Nanobody substitutions against 5-hydroxyisourate hydrolase

The target is a bacterial 5-hydroxyisourate hydrolase: MISTHVLDVSIGRPAPGMRVTASRVEDTRRSTIAADVTDSEGRVRELVPDMALVGGGVFELTFETGTYFSARGVTHFHPRVTVTIEVADPSQHYHVPVLVSPFGYTTYRGS

The starting nanobody, numbered sequentially along its chain, is: QVQLVESGGGSVQAGGSLRLSCAASGKTSGFDFYGWFRQAPGKEREGVAALALKNGEQYYADSVKGRFTVSLDNAKNTVYLQMNSLKPEDTALYYCAAMRLALGSDGPEETETYWGQGTQVTVSA

Folding the sequences together gives this model.
Amino acid sequence: MISTHVLDVSIGRPAPGMRVTASRVEDTRRSTIAADVTDSEGRVRELVPDMALVGGGVFELTFETGTYFSARGVTHFHPRVTVTIEVADPSQHYHVPVLVSPFGYTTYRGS
Amino acid sequence: QVQLVESGGGSVQAGGSLRLSCAASGKTSGFDFYGWFRQAPGKEREGVAALALKNGEQYYADSVKGRFTVSLDNAKNTVYLQMNSLKPEDTALYYCAAMRLALGSDGPEETETYWGQGTQVTVSA
Repeated sequence: MISTHVLDVSIGRPAPGMRVTASRVEDTRRSTIAADVTDSEGRVRELVPDMALVGGGVFELTFETGTYFSARGVTHFHPRVTVTIEVADPSQHYHVPVLVSPFGYTTYRGS
Repeated sequence: QVQLVESGGGSVQAGGSLRLSCAASGKTSGFDFYGWFRQAPGKEREGVAALALKNGEQYYADSVKGRFTVSLDNAKNTVYLQMNSLKPEDTALYYCAAMRLALGSDGPEETETYWGQGTQVTVSA
């Protein structure tokens, strides 16, 4: 299972209402497998369910940061942020937080 | 409203075969995945097989690769799990699942997941 948490570090608060999609990446193909919107605490507690991770592989998480900042009237650089991860063991929990600002971001594997 | 009903479970000797069926009813159009899961006594539920409907790709857990095959009959809205060369370790409650990406004005917005009630598979040594 994959979960995420988005913090808007420009204001030191969670980023609610952000669209997040996940895609499975294979050779020449990318397929959207999951989607959700961050809650009032900036979280998606179950973004990618276990069914969509069967077989493991490479996945991309796309955060619609541009629409988030545009809705708030904030000038920004990234139309969206994409984070690529590898899932070797589909039974594990993968938490992928993103710290976002108008002109930068940081991501890591959390817990 | 979506309902998933599994059938075809039962008891079989090791080395045998079973075919599970999962009939989907209700608002079944627009599913993106069907999946099969299993839960053995005292273990966590694990993904066994998945079928991506958009491109027809099939995914399998390493423990069942080469022995199990997932397939779909679109006309019947029925997904199958063909289980060959069964082992005692395959003994579990088997669940069907389906997933839909609900669309918003700007593309996919939410993932909807549906579960069946499960069907028991028992493989004796």

Nothing here was measured, and all structures and binding outcomes are computational predictions.

1. Does Y59S, in the binder's CDR2, weaken binding? Yes, it is predicted to. Y59 lies against target R24, E26 and V54 and hydrogen-bonds to E26, whereas the serine variant cannot be placed reliably on the target. Serine keeps a hydroxyl but probably lacks the reach and surface of the ring. The starting sequence remains the best design so far.

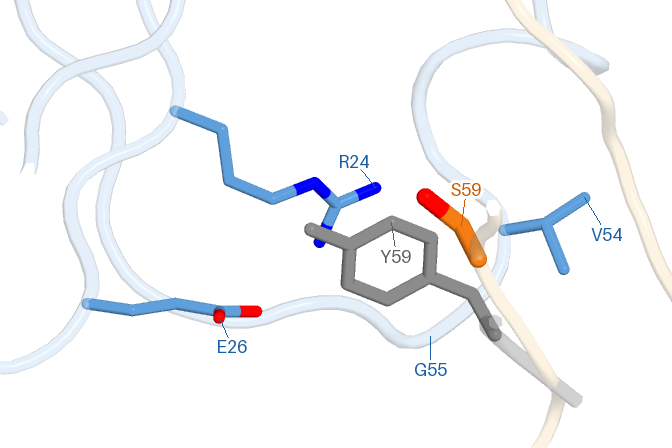
Y59S near target R24, E26, V54 and G55, with the old side chain gray, the new one orange and target residues blue. Dashes in these pictures mark polar contacts in a single prediction; the text follows the consensus of the predictions, so the two can differ.

2. Is the N55D variant, changed in CDR2, a weaker or stronger partner for the target? Apparently neither, in the prediction. N55 only grazes target R29 and S31, while aspartate forms a salt bridge with R29. An ion pair at the edge of an interface may barely repay the cost of shedding water. The substitution is not kept.

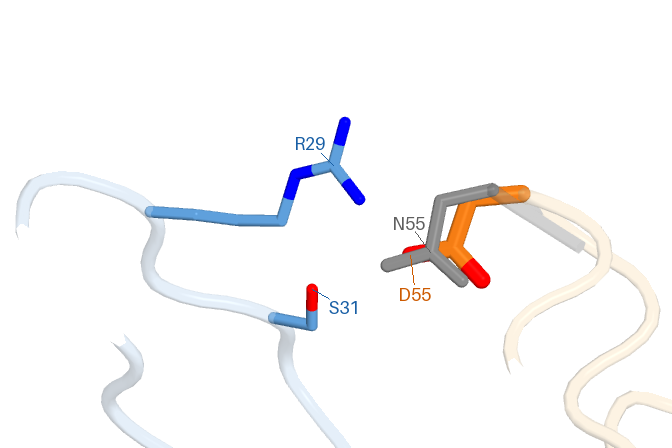
N55D beside target R29 and S31.

3. True or false: E110G, in CDR3, makes the nanobody a weaker binder. False; it is predicted to bind more strongly. E110 hardly meets target A35 and D36, but glycine makes a backbone-to-backbone hydrogen bond with A35, while binder L101 loses its packing on target I33. Glycine may let the loop approach this strand more closely, and it removes a negative charge near D36. This becomes the best design so far.

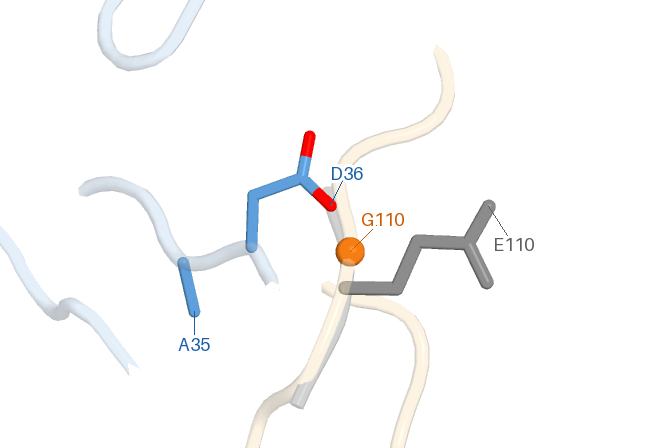
E110G beside target A35 and D36.

4. Could E57Y, in CDR2, weaken the interaction? Yes, it is expected to weaken it greatly. E57 forms a salt bridge with target R29, despite sitting near the like-charged E26. With tyrosine, no dependable complex emerges. Losing the ion pair, or adding bulk, probably outweighs any relief from repulsion. E57 stays.

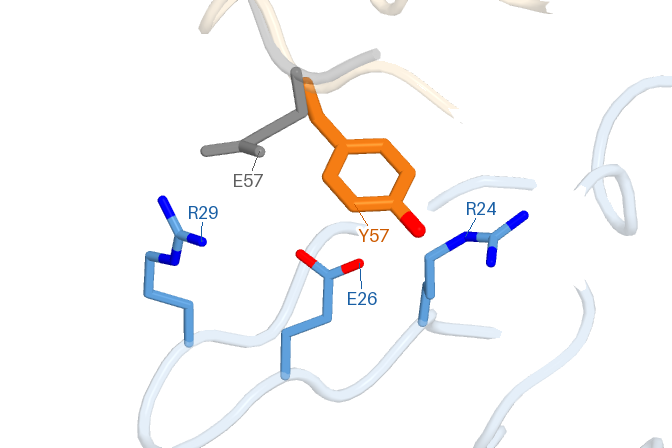
E57Y laid onto the earlier design's pose, with target R24, E26 and R29.

5. Does Y59F, in CDR2, weaken binding? Yes, according to the prediction. Phenylalanine still rests on target R24 and V54 but loses both the hydrogen bond and the packing with E26, although binder L101 gains contact with target T32. Together with the serine result, this suggests that ring and hydroxyl both contribute. Y59 stays.

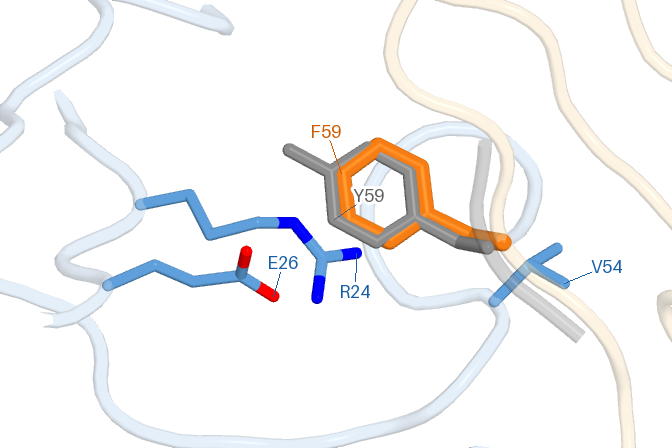
Y59F with target R24, E26 and V54.

6. Is the variant with M99W, D106Q and P108D, all in CDR3, a weaker or stronger partner? Much weaker, the modelling suggests. Beforehand, M99 sits against target P49 and M51, the D106 backbone hydrogen-bonds to target R19, and P108 brushes the strands nearby. Afterwards, the binder's placement is uncertain. Tryptophan may be too large here, but no single substitution can be blamed. None is kept.

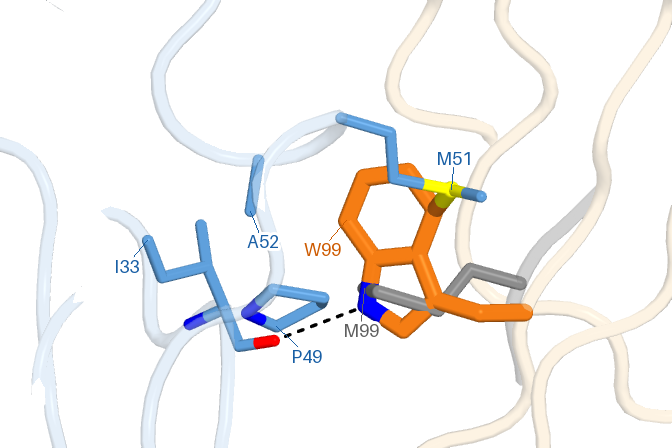
M99W among target I33, P49, M51 and A52.

7. True or false: A97I, M99F and E109K, in CDR3, together make a weaker binder. True; it is predicted to be far weaker. I97 touches target M51 as alanine did, F99 keeps M51 but trades target P49 for A52, and position 109 stays marginal near target A35 and D36. These modest shifts do not explain so large a drop, though two larger side chains might crowd M51. The set is dropped.

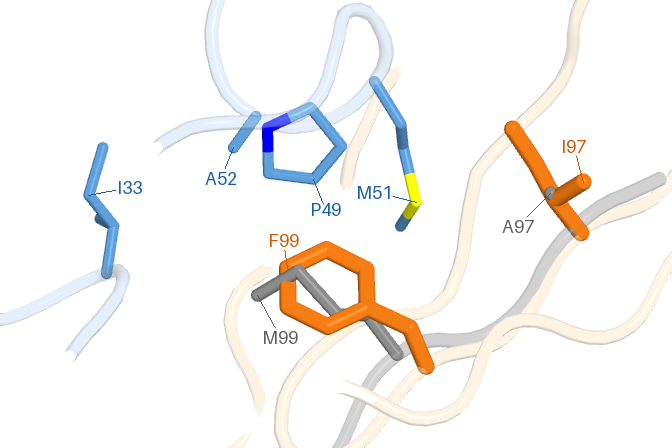
M99F and A97I with target I33, P49, M51 and A52.

8. Could Y59D in CDR2, with L101F, G107N and G110Y in CDR3, weaken the interaction? Yes, a large loss is predicted. The original residues supply Y59's contacts, L101's packing on target A34, G107's slight contact with target R19 and G110's backbone bond to target A35. The variant finds no convincing position. Aspartate could repel target E26 and tyrosine could obstruct the backbone pairing, but these effects cannot be separated. All are discarded.

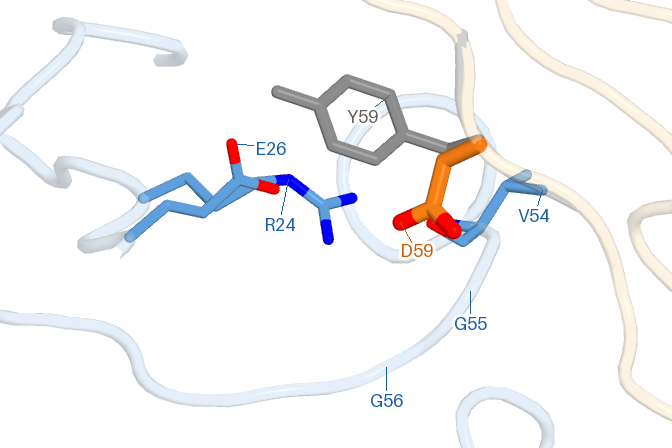
Y59D laid onto the earlier design's pose, with target R24, E26, V54, G55 and G56.

9. Does combining D32N in CDR1 with L101I, S105G and G107V in CDR3 weaken binding? No, it is predicted to strengthen it. Binder position 32, previously without lasting contact, now hydrogen-bonds to the backbone of target I33; asparagine can donate such a bond, unlike aspartate. V107 packs against target R19, which glycine only skimmed. I101 keeps leucine's contact with target A34, and position 105 stays clear of the target. Binder P108 gains packing on target A35, while binder D106 loses its bond to R19. The credit belongs to the set, which becomes the best design so far.

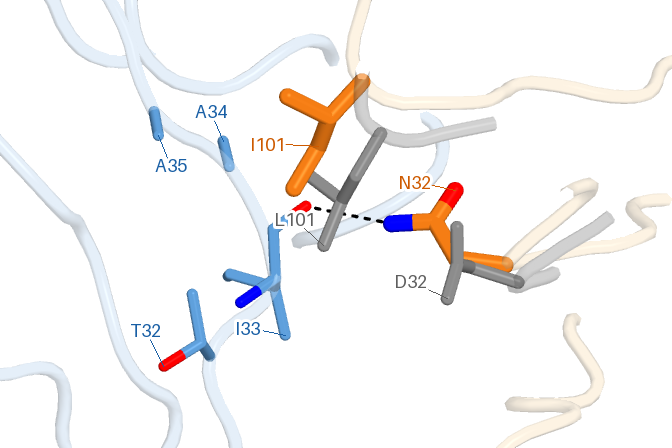
L101I and D32N along target T32, I33, A34 and A35.

10. Is the variant with M99E, V107N, E109K and G110W, all in CDR3, a weaker or stronger partner? Far weaker, by prediction. E99 still touches target P49 and M51, but brings a charge to a nonpolar patch. N107 leaves target R19, and W110 loses glycine's backbone bonds to target A35 and D36. Binder N32 and F33 also lose target I33. K109 gains packing on A35 and D36 and a bond to the A35 backbone, and binder T111 bonds to target E46, but these gains apparently cannot compensate. Nothing is carried forward.

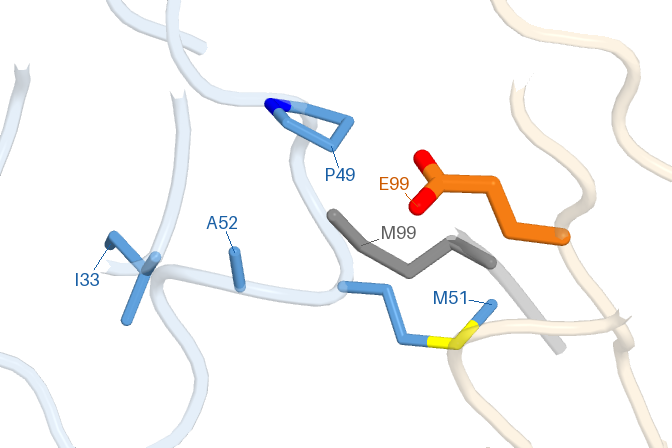
M99E with target I33, P49, M51 and A52.

11. True or false: F33E in CDR1, Y59L in CDR2 and V107Y in CDR3 make a weaker binder. True; the computed loss is large. Binder F33 covers target I33, M51 and A52, Y59 engages target R24, E26 and V54, and V107 leans on target R19. The variant yields no trustworthy arrangement. Replacing two aromatic contacts, one with a charge, is a plausible cause, though neither is isolated. The set is rejected.

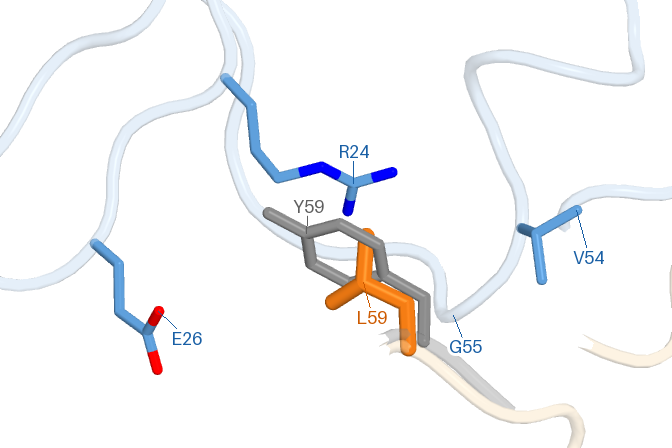
Y59L near target R24, E26, V54 and G55.

12. Could A98G, I101F, P108V and G110L, in CDR3, weaken the interaction? Yes, they are expected to weaken it severely. Before the change, A98 just reaches target M51, I101 and P108 pack on target A34 and A35, and G110 bonds through its backbone to A35 and D36. Afterwards, the binding geometry is unresolved. Extra bulk and altered flexibility may together spoil the loop's fit along this strand. The best design so far stands.

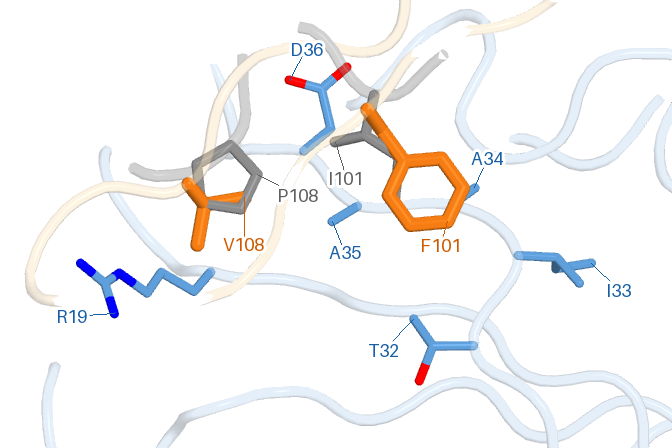
I101F and P108V with target R19, T32, I33, A34, A35 and D36.

13. Does T111N, in CDR3, weaken binding? No, the prediction is that it strengthens it. Threonine packs against target P49; asparagine keeps that contact and adds hydrogen bonds to both the side chain and the backbone of target E46. Its amide seems well suited to reach these acceptors, even though binder G110 loses its bond with target A35. This becomes the best design so far.

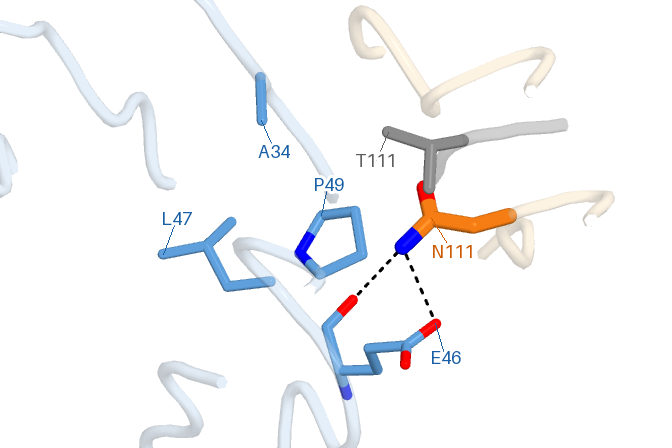
T111N with target A34, E46, L47 and P49.

14. Is the N55D variant of this design a weaker or stronger partner? Much weaker, in this prediction. CDR2's N55 scarcely touches target S31, while aspartate hydrogen-bonds to it, without the R29 salt bridge seen in trial 2. The contacts do not account for the loss. N55 stays.

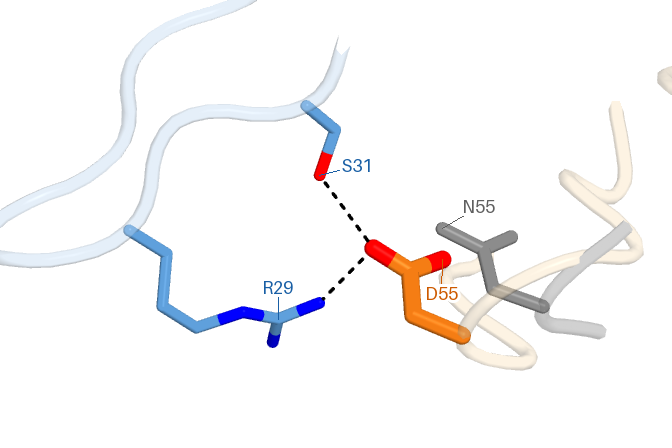
N55D near target R29 and S31.

15. True or false: A52N in CDR2, with M99V and A102P in CDR3, makes a weaker binder. False; stronger binding is predicted. N52 lightly touches target I33, where alanine had no steady contact, and the smaller V99 keeps methionine's packing on target P49 and M51. P102 gives up alanine's backbone bond with target A35 and now just skims it. Meanwhile, the backbones of binder L103 and G105 gain bonds to target R19, and L103 packs on target A34. Proline may stiffen the loop in a useful shape, but its part is not isolated. All three enter the best design so far.

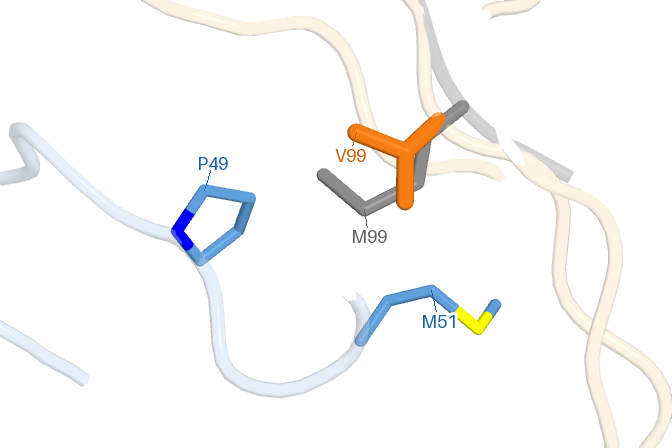
M99V against target P49 and M51.

16. Could N55D, in CDR2, weaken this design's interaction? Unlikely; predicted binding stays similar. Asparagine and aspartate both make only glancing contact with target S31. Having been neutral in two backgrounds and very harmful in another, the substitution shows no computed benefit and is not kept.

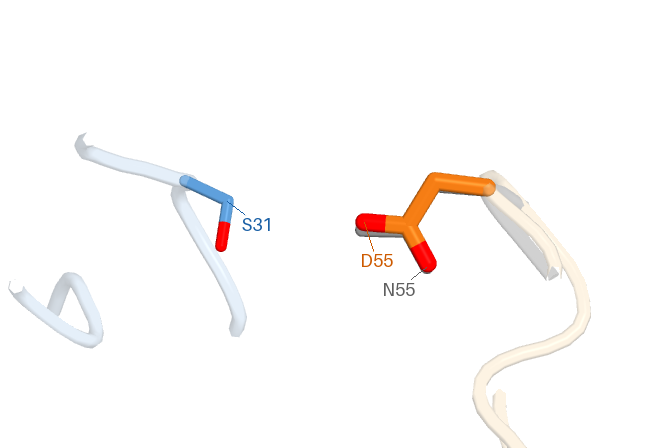
N55D beside target S31.

The best design overall comes from trial 15 and is predicted to bind far better than the start, with a confidently modelled interface. It carries D32N, A52N, M99V, L101I, A102P, S105G, G107V, E110G and T111N.

Its sequence is: QVQLVESGGGSVQAGGSLRLSCAASGKTSGFNFYGWFRQAPGKEREGVAALNLKNGEQYYADSVKGRFTVSLDNAKNTVYLQMNSLKPEDTALYYCAAVRIPLGGDVPEGNETYWGQGTQVTVSA

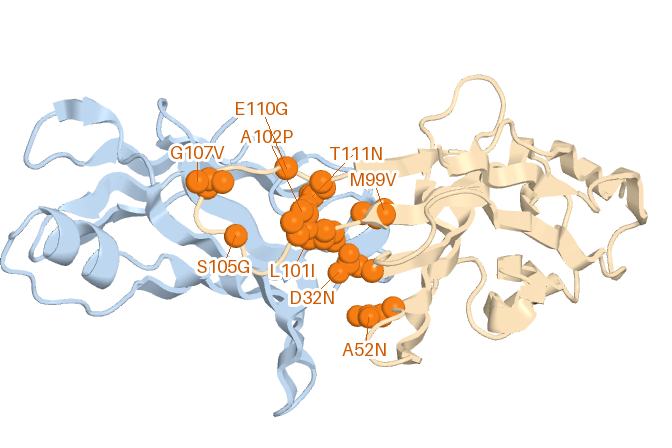
The final complex, with the target pale blue, the binder pale orange and side chains that differ from the start as orange spheres.

The predictions favor a nonpolar surface around the target's helical M51, supplied by binder F33, F37, A50 and V99. Valine or methionine suits position 99, whereas aromatic or charged residues there appear only in combinations that fare much worse.

In CDR2, they favor glutamate at 57 to pair with target R29, and tyrosine at 59 to cover target R24 and V54. Tyrosine is preferred over serine and phenylalanine, although its bond to target E26 is absent from the final model.

Along the target's strands, they favor a closely fitting CDR3. Aliphatic I101 and L103 cover target A34, P108 meets target V37 and D39, and the binder's backbone bonds to target R19 from positions 103 and 105 and to target D36 from 109 and 110. Glycine at 110 and asparagine at 111, the latter bonding to target E46, each improve predicted binding as single substitutions.

The predictions argue against replacing E57 or Y59 and, less certainly because these changes came in groups, against a charge at 33, phenylalanine at 101 or bulk at 110. They give no reason to add an acid at 55, even where it forms a new polar contact.